# Side-chain replacements in a nanobody against methyltransferase H

The target is bacterial ribosomal RNA large subunit methyltransferase H.

Target sequence: MAKIKIVVVGRTKEGFLRKGEAFYLERLKRYITAEWMEVKPSKIRKGSRESDIMAEEGRAIETGITKRDHVIAMDPSGKMYDSPGLAERINKLLSSTDRLVFITGGPLGLSRQAISSAHEVLSLSPLTFTHEMARLVLLEQLYRAFTIMRGEKYHK

Starting nanobody, numbered sequentially rather than by an antibody scheme: EVQLVESGGGLVQPGRSLTLSCAASGFTFYDYPTGWYRQAPGKQRELVAAIGIFRTDYADSVKGRFTISRDNAKNSIYLQMNSLRPEDTALYYCAIRVYDPSGRVGGPFEYYWGQGTQVTVSS

The two are predicted to dock like this:
């Protein structure tokens, strides 16, 4: 049975975003086994190189991924879909893989190495979001995709 | 500038072993997906073994006989080839897979290739 896993760097700190996150994750779980994994963020210190922070966070993300996973990296440069297109892509992937894993970066984004290791790179928008807002948008868009797959009246 | 230099190819008898090496300069192998590919005359280039942050993969034809490994301190990858067969005869390439959204002619994933090293398995 196919599953979804969402790997994020650090716990969501903004209360309203945590509530939205819980809301859409609960709804997503009505359609599919969905796992939420929070990996330890790197401490951003004065003088720390951004590349080192991102690399440490990429290694933390690795602990949540197995050999059989189909990994989708979230990045603004990735492929964009409209809602029916995203539903179609996810449906196809679920028919051919045991688990889809969406990986998201911390405040600085995913390392180039982590993105290069993914099977696909997905963009939600050409706009810049905070990493915590991006989590909420991803969850809402996944939920929307499943409602489209099932012919339910959420997407208009 | 990325440069990949393969070495270790040669002529060997069936059943023997050979170790291929690939050293990188201008680029760090660490955590990037890298691998070995081969191309026999008149055939398409095929994946032999890959190693990356998330997984190690082998072509079915080489499983149990070939082992890919990485030495980050030497910025190198290796392919240990045991129980060699005549059908393993090919030009062997190492490659690094890099995400580059500006390189959209072949999609956003680009490969950097070495020149190759010839492996010939013959009695």
């Amino acid at each position: 049975m196919a599953k979804i896993k969402i790997v994020v760097v650090g716990r969501t700190k903004e209360g309203f975003l945590r509530k939205g996150e819980a809301f859409y994750l609960e709804r997503l779980k009505r359609y599919i086994t969905a796992e939420w994994m929070e990996v330890k963020p790197s401490k951003i210190r004065k003088g720390s190189r951004e590349s080192d922070i991102m690399a440490e966070e990429g290694r933390a993300i690795e602990t949540g991924i197995t050999k059989r996973d189909h990994v989708i990296a979230m990045d603004p440069s990735g492929k964009m879909y409209d809602s029916p297109g995203l539903a179609e892509r996810i449906n196809k992937l679920l028919s051919s893989t045991d688990r889809l894993v969406f990986i998201t970066g911390g405040p600085l984004g995913l390392s180039r190495q982590a993105i290069s290791s993914a099977h696909e790179v997905l963009s939600l928008s050409p706009l810049t979001f905070t990493h915590e807002m991006a989590r909420l948008v991803l969850l809402e868009q996944l939920y929307r995709a499943f409602t489209i797959m099932r012919g339910e009246k959420y997407h208009k | 500038e990325v440069q990949l230099v393969e070495s270790g190819g040669g002529l060997v008898q069936p059943g023997r072993s050979l170790t291929l090496s690939c050293a990188a300069s201008g680029f760090t192998f660490y955590d990037y997906p890298t691998g070995w590919y081969r191309q026999a005359p008149g055939k398409q280039r095929e994946l032999v073994a890959a190693i990356g942050i998330f997984r190690t993969d082998y072509a079915d034809s080489v499983k149990g006989r070939f082992t890919i490994s990485r030495d980050n301190a030497k910025n190198s990858i290796y392919l240990q080839m045991n129980s060699l067969r005549p059908e393993d005869t090919a030009l062997y390439y190492c490659a690094i897979r890099v995400y580059d959204p500006s390189g959209r002619v072949g999609g956003p994933f680009e490969y950097y290739w070495g020149q190759g090293t010839q492996v010939t398995v013959s009695s």

All structures and outcomes here are computed predictions, untested by experiment.

## Trial 1: Y99G

Y99G is predicted to destabilize the complex greatly relative to the starting design, our first reference. In the binder's CDR3 loop, Y99 hydrogen-bonds to target S77 and lies against I115, S116 and V121. With glycine, the binder has no reliable placement, probably because that surface loses its cover and the loop becomes more flexible.

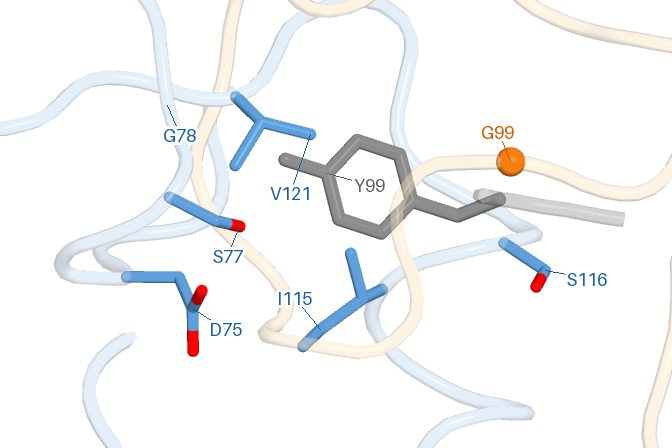
Y99G overlaid on the reference pose near target S77, I115 and V121, with the old side chain gray, the new orange and target residues blue. Only one of the repeated predictions is pictured each time, with dashes for its possible hydrogen bonds; a bond that most other predictions lack is treated as absent in the text.

## Trial 2: Y30N+I53V+R97E+V98L

Y30N+I53V+R97E+V98L badly underperforms in silico. In the reference, binder Y30 meets target R59, binder I53 meets target E62 and S117, and binder V98 is peripheral. Binder R97 hydrogen-bonds to the target backbone at S116 and A118. Glutamate cannot donate such bonds, making R97E a suspect, but the variant's pose is uncertain and no replacement is isolated.

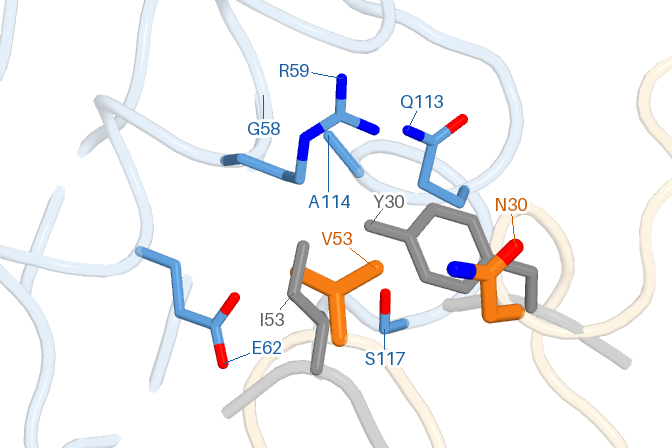
I53V and Y30N near target R59, E62 and S117.

## Trial 3: D31Q+Y32H+P33Y+F109L

D31Q+Y32H+P33Y+F109L is predicted to destabilize the complex. The original CDR1 residues line the target helix from R112 to S117, while binder F109 rests on target S116. Reshaping them together may spoil the fit along this helix, though no dependable pose emerges to show how.

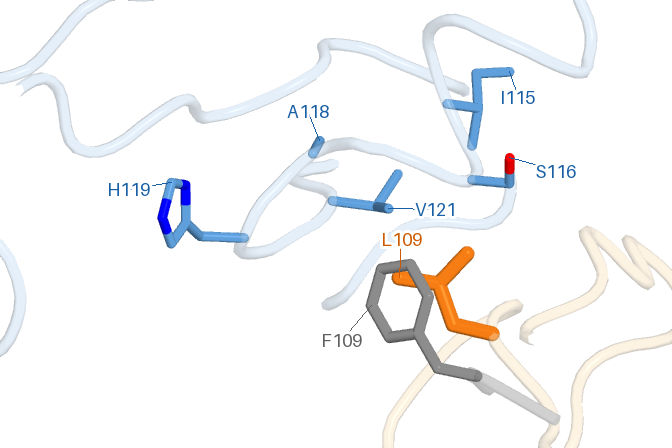
F109L near target S116 and V121.

## Trial 4: P33D+I53L+P101S+F109Y

With P33D+I53L+P101S+F109Y, predicted stability is about unchanged, and the reference stays. The pose shifts: binder D33 hydrogen-bonds to target S116 and S117, and binder L53 reaches target G58, Q113 and A114. Meanwhile, binder S101 loses proline's contact with target S77, and binder Y109 only grazes the surface. Gains and losses may cancel.

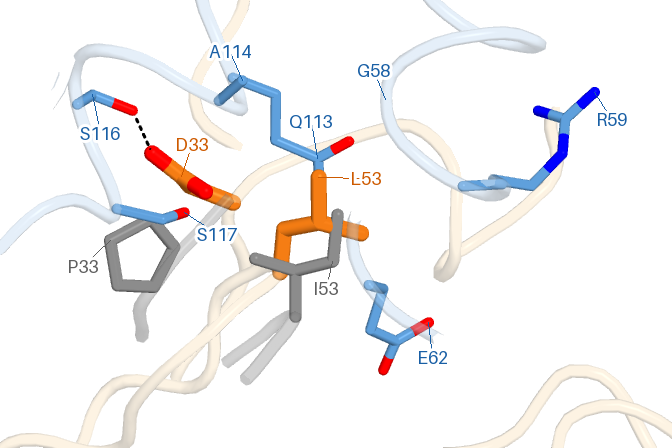
I53L and P33D near target E62, A114, S116 and S117.

## Trial 5: D31S+P33V+R55W+F109L

Strong destabilization is predicted for D31S+P33V+R55W+F109L. In the reference, binder R55 lies against target K67 and hydrogen-bonds to H119, while the other replaced residues touch target Q113, S116 and S117. A rigid tryptophan may fit poorly where flexible arginine sits, but without a trustworthy pose the cause remains open.

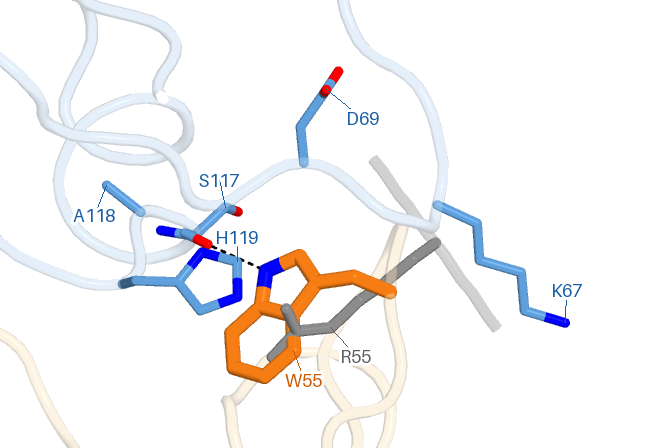
R55W near target K67 and H119.

## Trial 6: F54R

F54R underperforms by a wide margin in silico. Binder F54, in CDR2, nestles against hydrophobic target residues I65, V71 and I103, alongside E62 and S117. The arginine variant cannot be placed confidently. A likely reason is the cost of burying a charge in this largely nonpolar patch, even with a glutamate nearby.

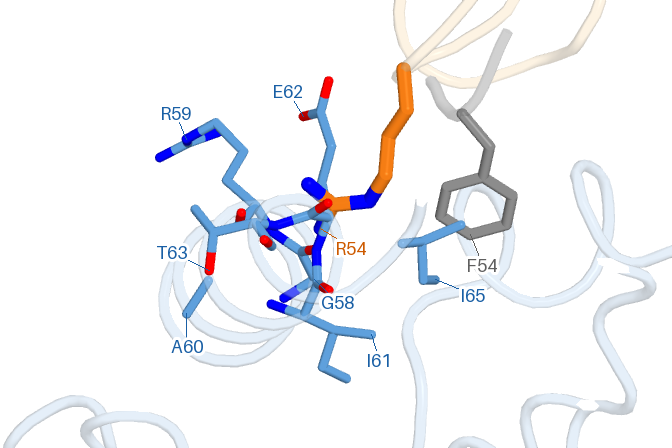
F54R overlaid on the reference pose near target I61, E62 and I65.

## Trial 7: P33Y

P33Y alone is predicted to stabilize the complex and enters the reference. Binder Y33 keeps the contact with target S117 and adds a backbone hydrogen bond to S116. Proline lacks an amide hydrogen, so the benefit may come from the backbone as much as the ring. Nearby, binder D31 gains a salt bridge to target R112, although binder I53 leaves target E62. The same replacement was in trial 3, showing that a losing group can hide a useful member.

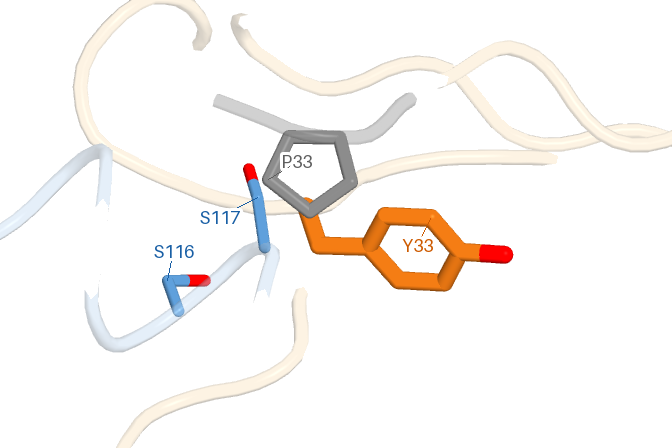
P33Y beside target S116 and S117.

## Trial 8: I53L

I53L performs on a par with the reference in silico and is not kept. Like isoleucine, the binder's leucine touches target Q113 and A114 and hydrogen-bonds through its backbone to S117. Its differently branched side chain also reaches target E62, with no evident benefit here.

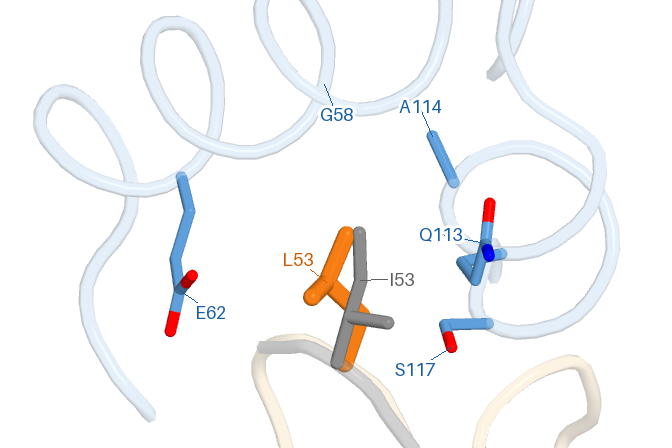
I53L near target E62, Q113 and A114.

## Trial 9: Y99L

Y99L leaves predicted stability about level, so tyrosine stays. Leucine gives up the hydrogen bonds that binder Y99 now makes to target D75 and G78, but still covers S77, I115 and V121. Binder V105 also gains contact with target M80. Set beside the glycine result, this suggests that hydrophobic bulk matters more at position 99 than the hydroxyl does.

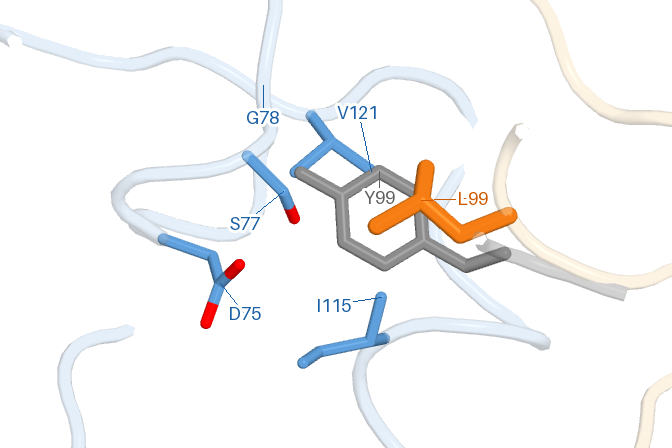
Y99L near target D75, S77, I115 and V121.

## Trial 10: Y33E+I53L+Y99L+V105G

Y33E+I53L+Y99L+V105G is predicted to destabilize the complex severely. The leucines repeat the contacts they make when tolerated singly. Binder E33 retains the backbone bond to target S116 but loses the packing against S117, and binder position 105 has no stable contact before or after. Losing the ring, loosening CDR3 with glycine or combining the replacements could each be responsible.

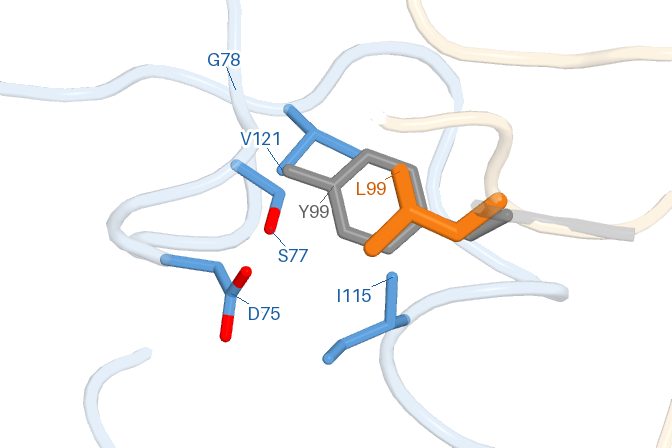
Y99L within the combined variant, near target S77, I115 and V121.

## Trial 11: R55G+T56I+G103I+P108E

R55G+T56I+G103I+P108E outperforms the reference in silico, and all four replacements carry forward. Binder G55 sheds arginine's contacts with target S117 and H119, binder I56 merely brushes target K67, and binder I103 and E108 make no lasting contact. Binder I53 now meets target G58 and R59, perhaps because glycine lets CDR2 resettle. The contacts do not clearly explain the gain, especially as binder K63 comes near the like-charged target K67.

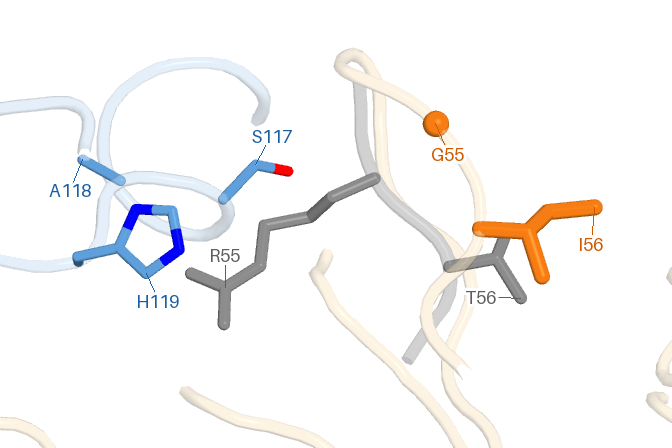
R55G and T56I with target S117, A118 and H119.

## Trial 12: I56D

I56D makes little difference in silico and is not adopted. Either side chain only skims target K67, and aspartate forms no salt bridge with it. Tolerance of such different chemistry suggests that binder position 56 lies at the rim of the interface.

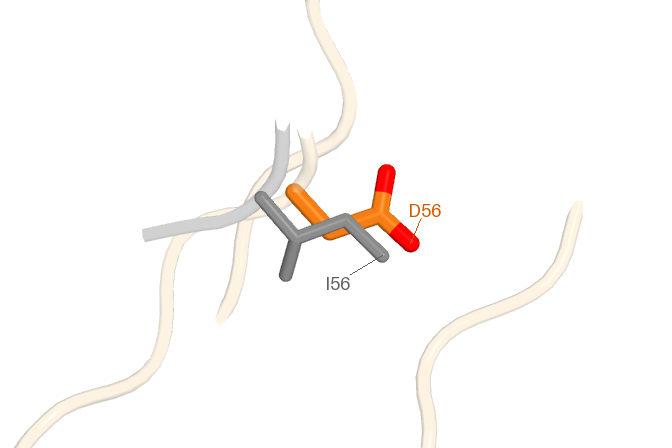
I56D, with no target residue close enough to draw.

## Trial 13: I53L

I53L, made on the current reference, is predicted to stabilize the complex and is kept. Leucine trades target R59 for E62 and A114 while retaining G58 and Q113. Binder Y30 regains packing against target Q113, and binder K63 no longer crowds target K67. Since this replacement was neutral in trial 8, its value appears to depend on the surroundings created in trial 11.

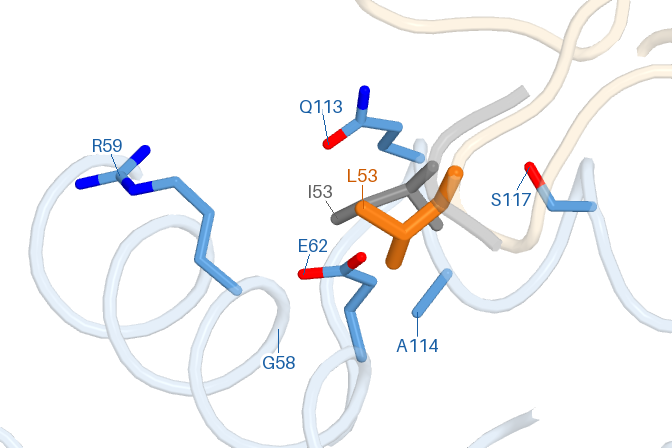
I53L near target G58, E62, Q113 and A114.

## Trial 14: Y32W

Y32W roughly matches the reference in silico, so binder Y32 remains. Tryptophan still leans on target R112 but loses tyrosine's hydrogen bond to it. An aromatic face against the arginine may be sufficient here.

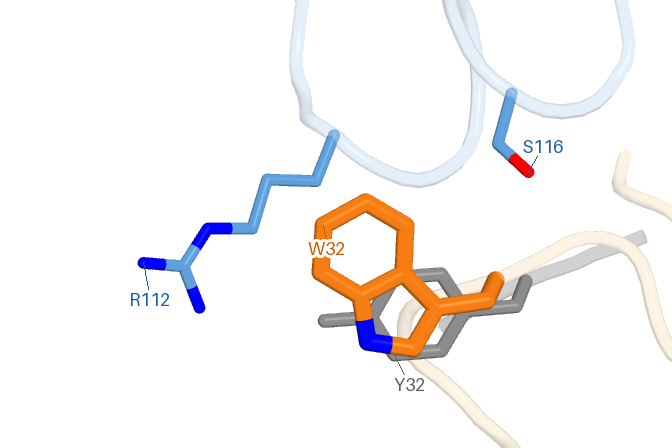
Y32W beside target R112 and S116.

## Trial 15: D31E+Y33L+G52F+L53R

D31E+Y33L+G52F+L53R underperforms heavily in silico. Binder R53 gains a salt bridge to target E62, and binder F52 reaches target H119. However, CDR1 loses much of its hold on the target, including the salt bridge to R112 and the packing against S117. The new contacts apparently cannot offset these losses, though no single replacement can be blamed.

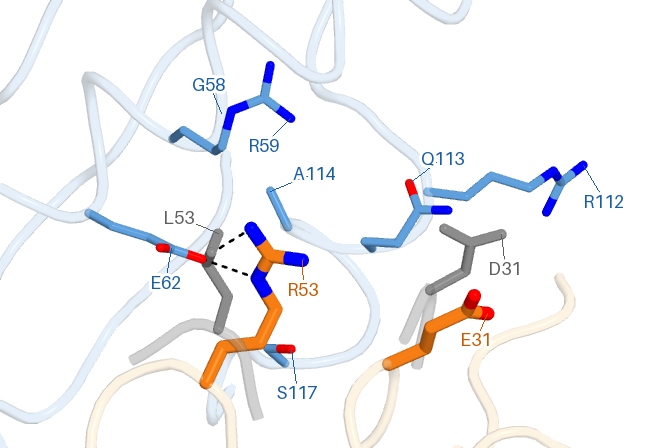
L53R and D31E near target E62, R112 and Q113.

## Trial 16: F109V

F109V is predicted to destabilize the complex. Binder F109 spans target S116 and V121, whereas valine makes no persistent contact, probably because it is too short. Binder Y99 also loses a hydrogen bond to target S77, suggesting that the phenylalanine helps position the rest of CDR3.

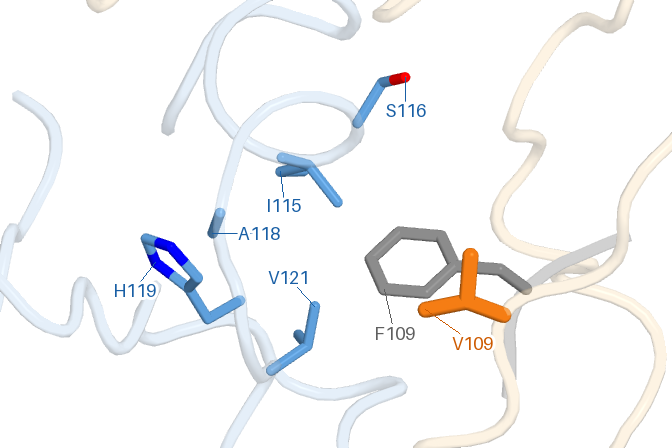
F109V near target S116 and V121.

## Trial 17: L53N

A large loss of stability is predicted for L53N. Asparagine keeps the contact with target Q113 and the backbone bond to S117, but loses G58, E62 and A114. Binder Y33 also loses its hold on target S116 and S117. Since asparagine is close to leucine in shape, its polarity is the likelier problem.

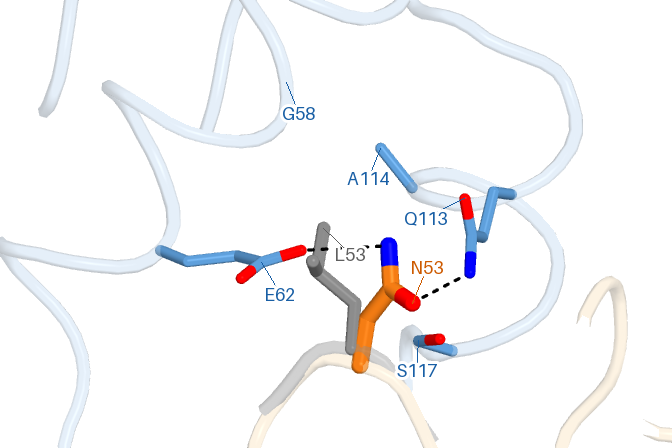
L53N near target G58, E62 and A114.

## The resulting design and what the target favors

The best design comes from trial 13 and carries P33Y+I53L+R55G+T56I+G103I+P108E. It far outperforms the start in silico, with a confidently predicted interface.

Final sequence: EVQLVESGGGLVQPGRSLTLSCAASGFTFYDYYTGWYRQAPGKQRELVAAIGLFGIDYADSVKGRFTISRDNAKNSIYLQMNSLRPEDTALYYCAIRVYDPSIRVGGEFEYYWGQGTQVTVSS

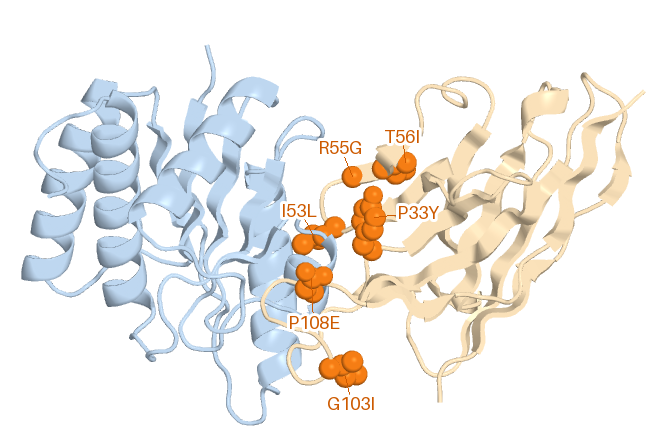
The final complex, with the target pale blue, the binder pale orange and side chains that differ from the start as orange spheres.

The predictions favor a binder that follows the target's R112–S117 helix with hydrogen bonds and covers the nonpolar surface on either side. Along the helix, binder Y30 meets target Q113, while the binder's acidic D31 and aromatic residue 32 engage target R112. Tyrosine is preferred over proline at binder position 33, and binder R97 bonds to the target backbone at S116 and A118. Positions 30, 31 and 97 are never varied alone, so their requirements are less certain.

On one flank, the predictions favor leucine at binder position 53, against target G58, E62 and A114, and phenylalanine at 54, against target I65, V71 and I103. On the other, they favor tyrosine or leucine at binder position 99, over target I115 and V121, and the reach of phenylalanine at 109. Binder position 56 appears permissive. The replacements to avoid are those that put a small polar residue at 53, add a positive charge at 54, or strip bulk from 99 or 109.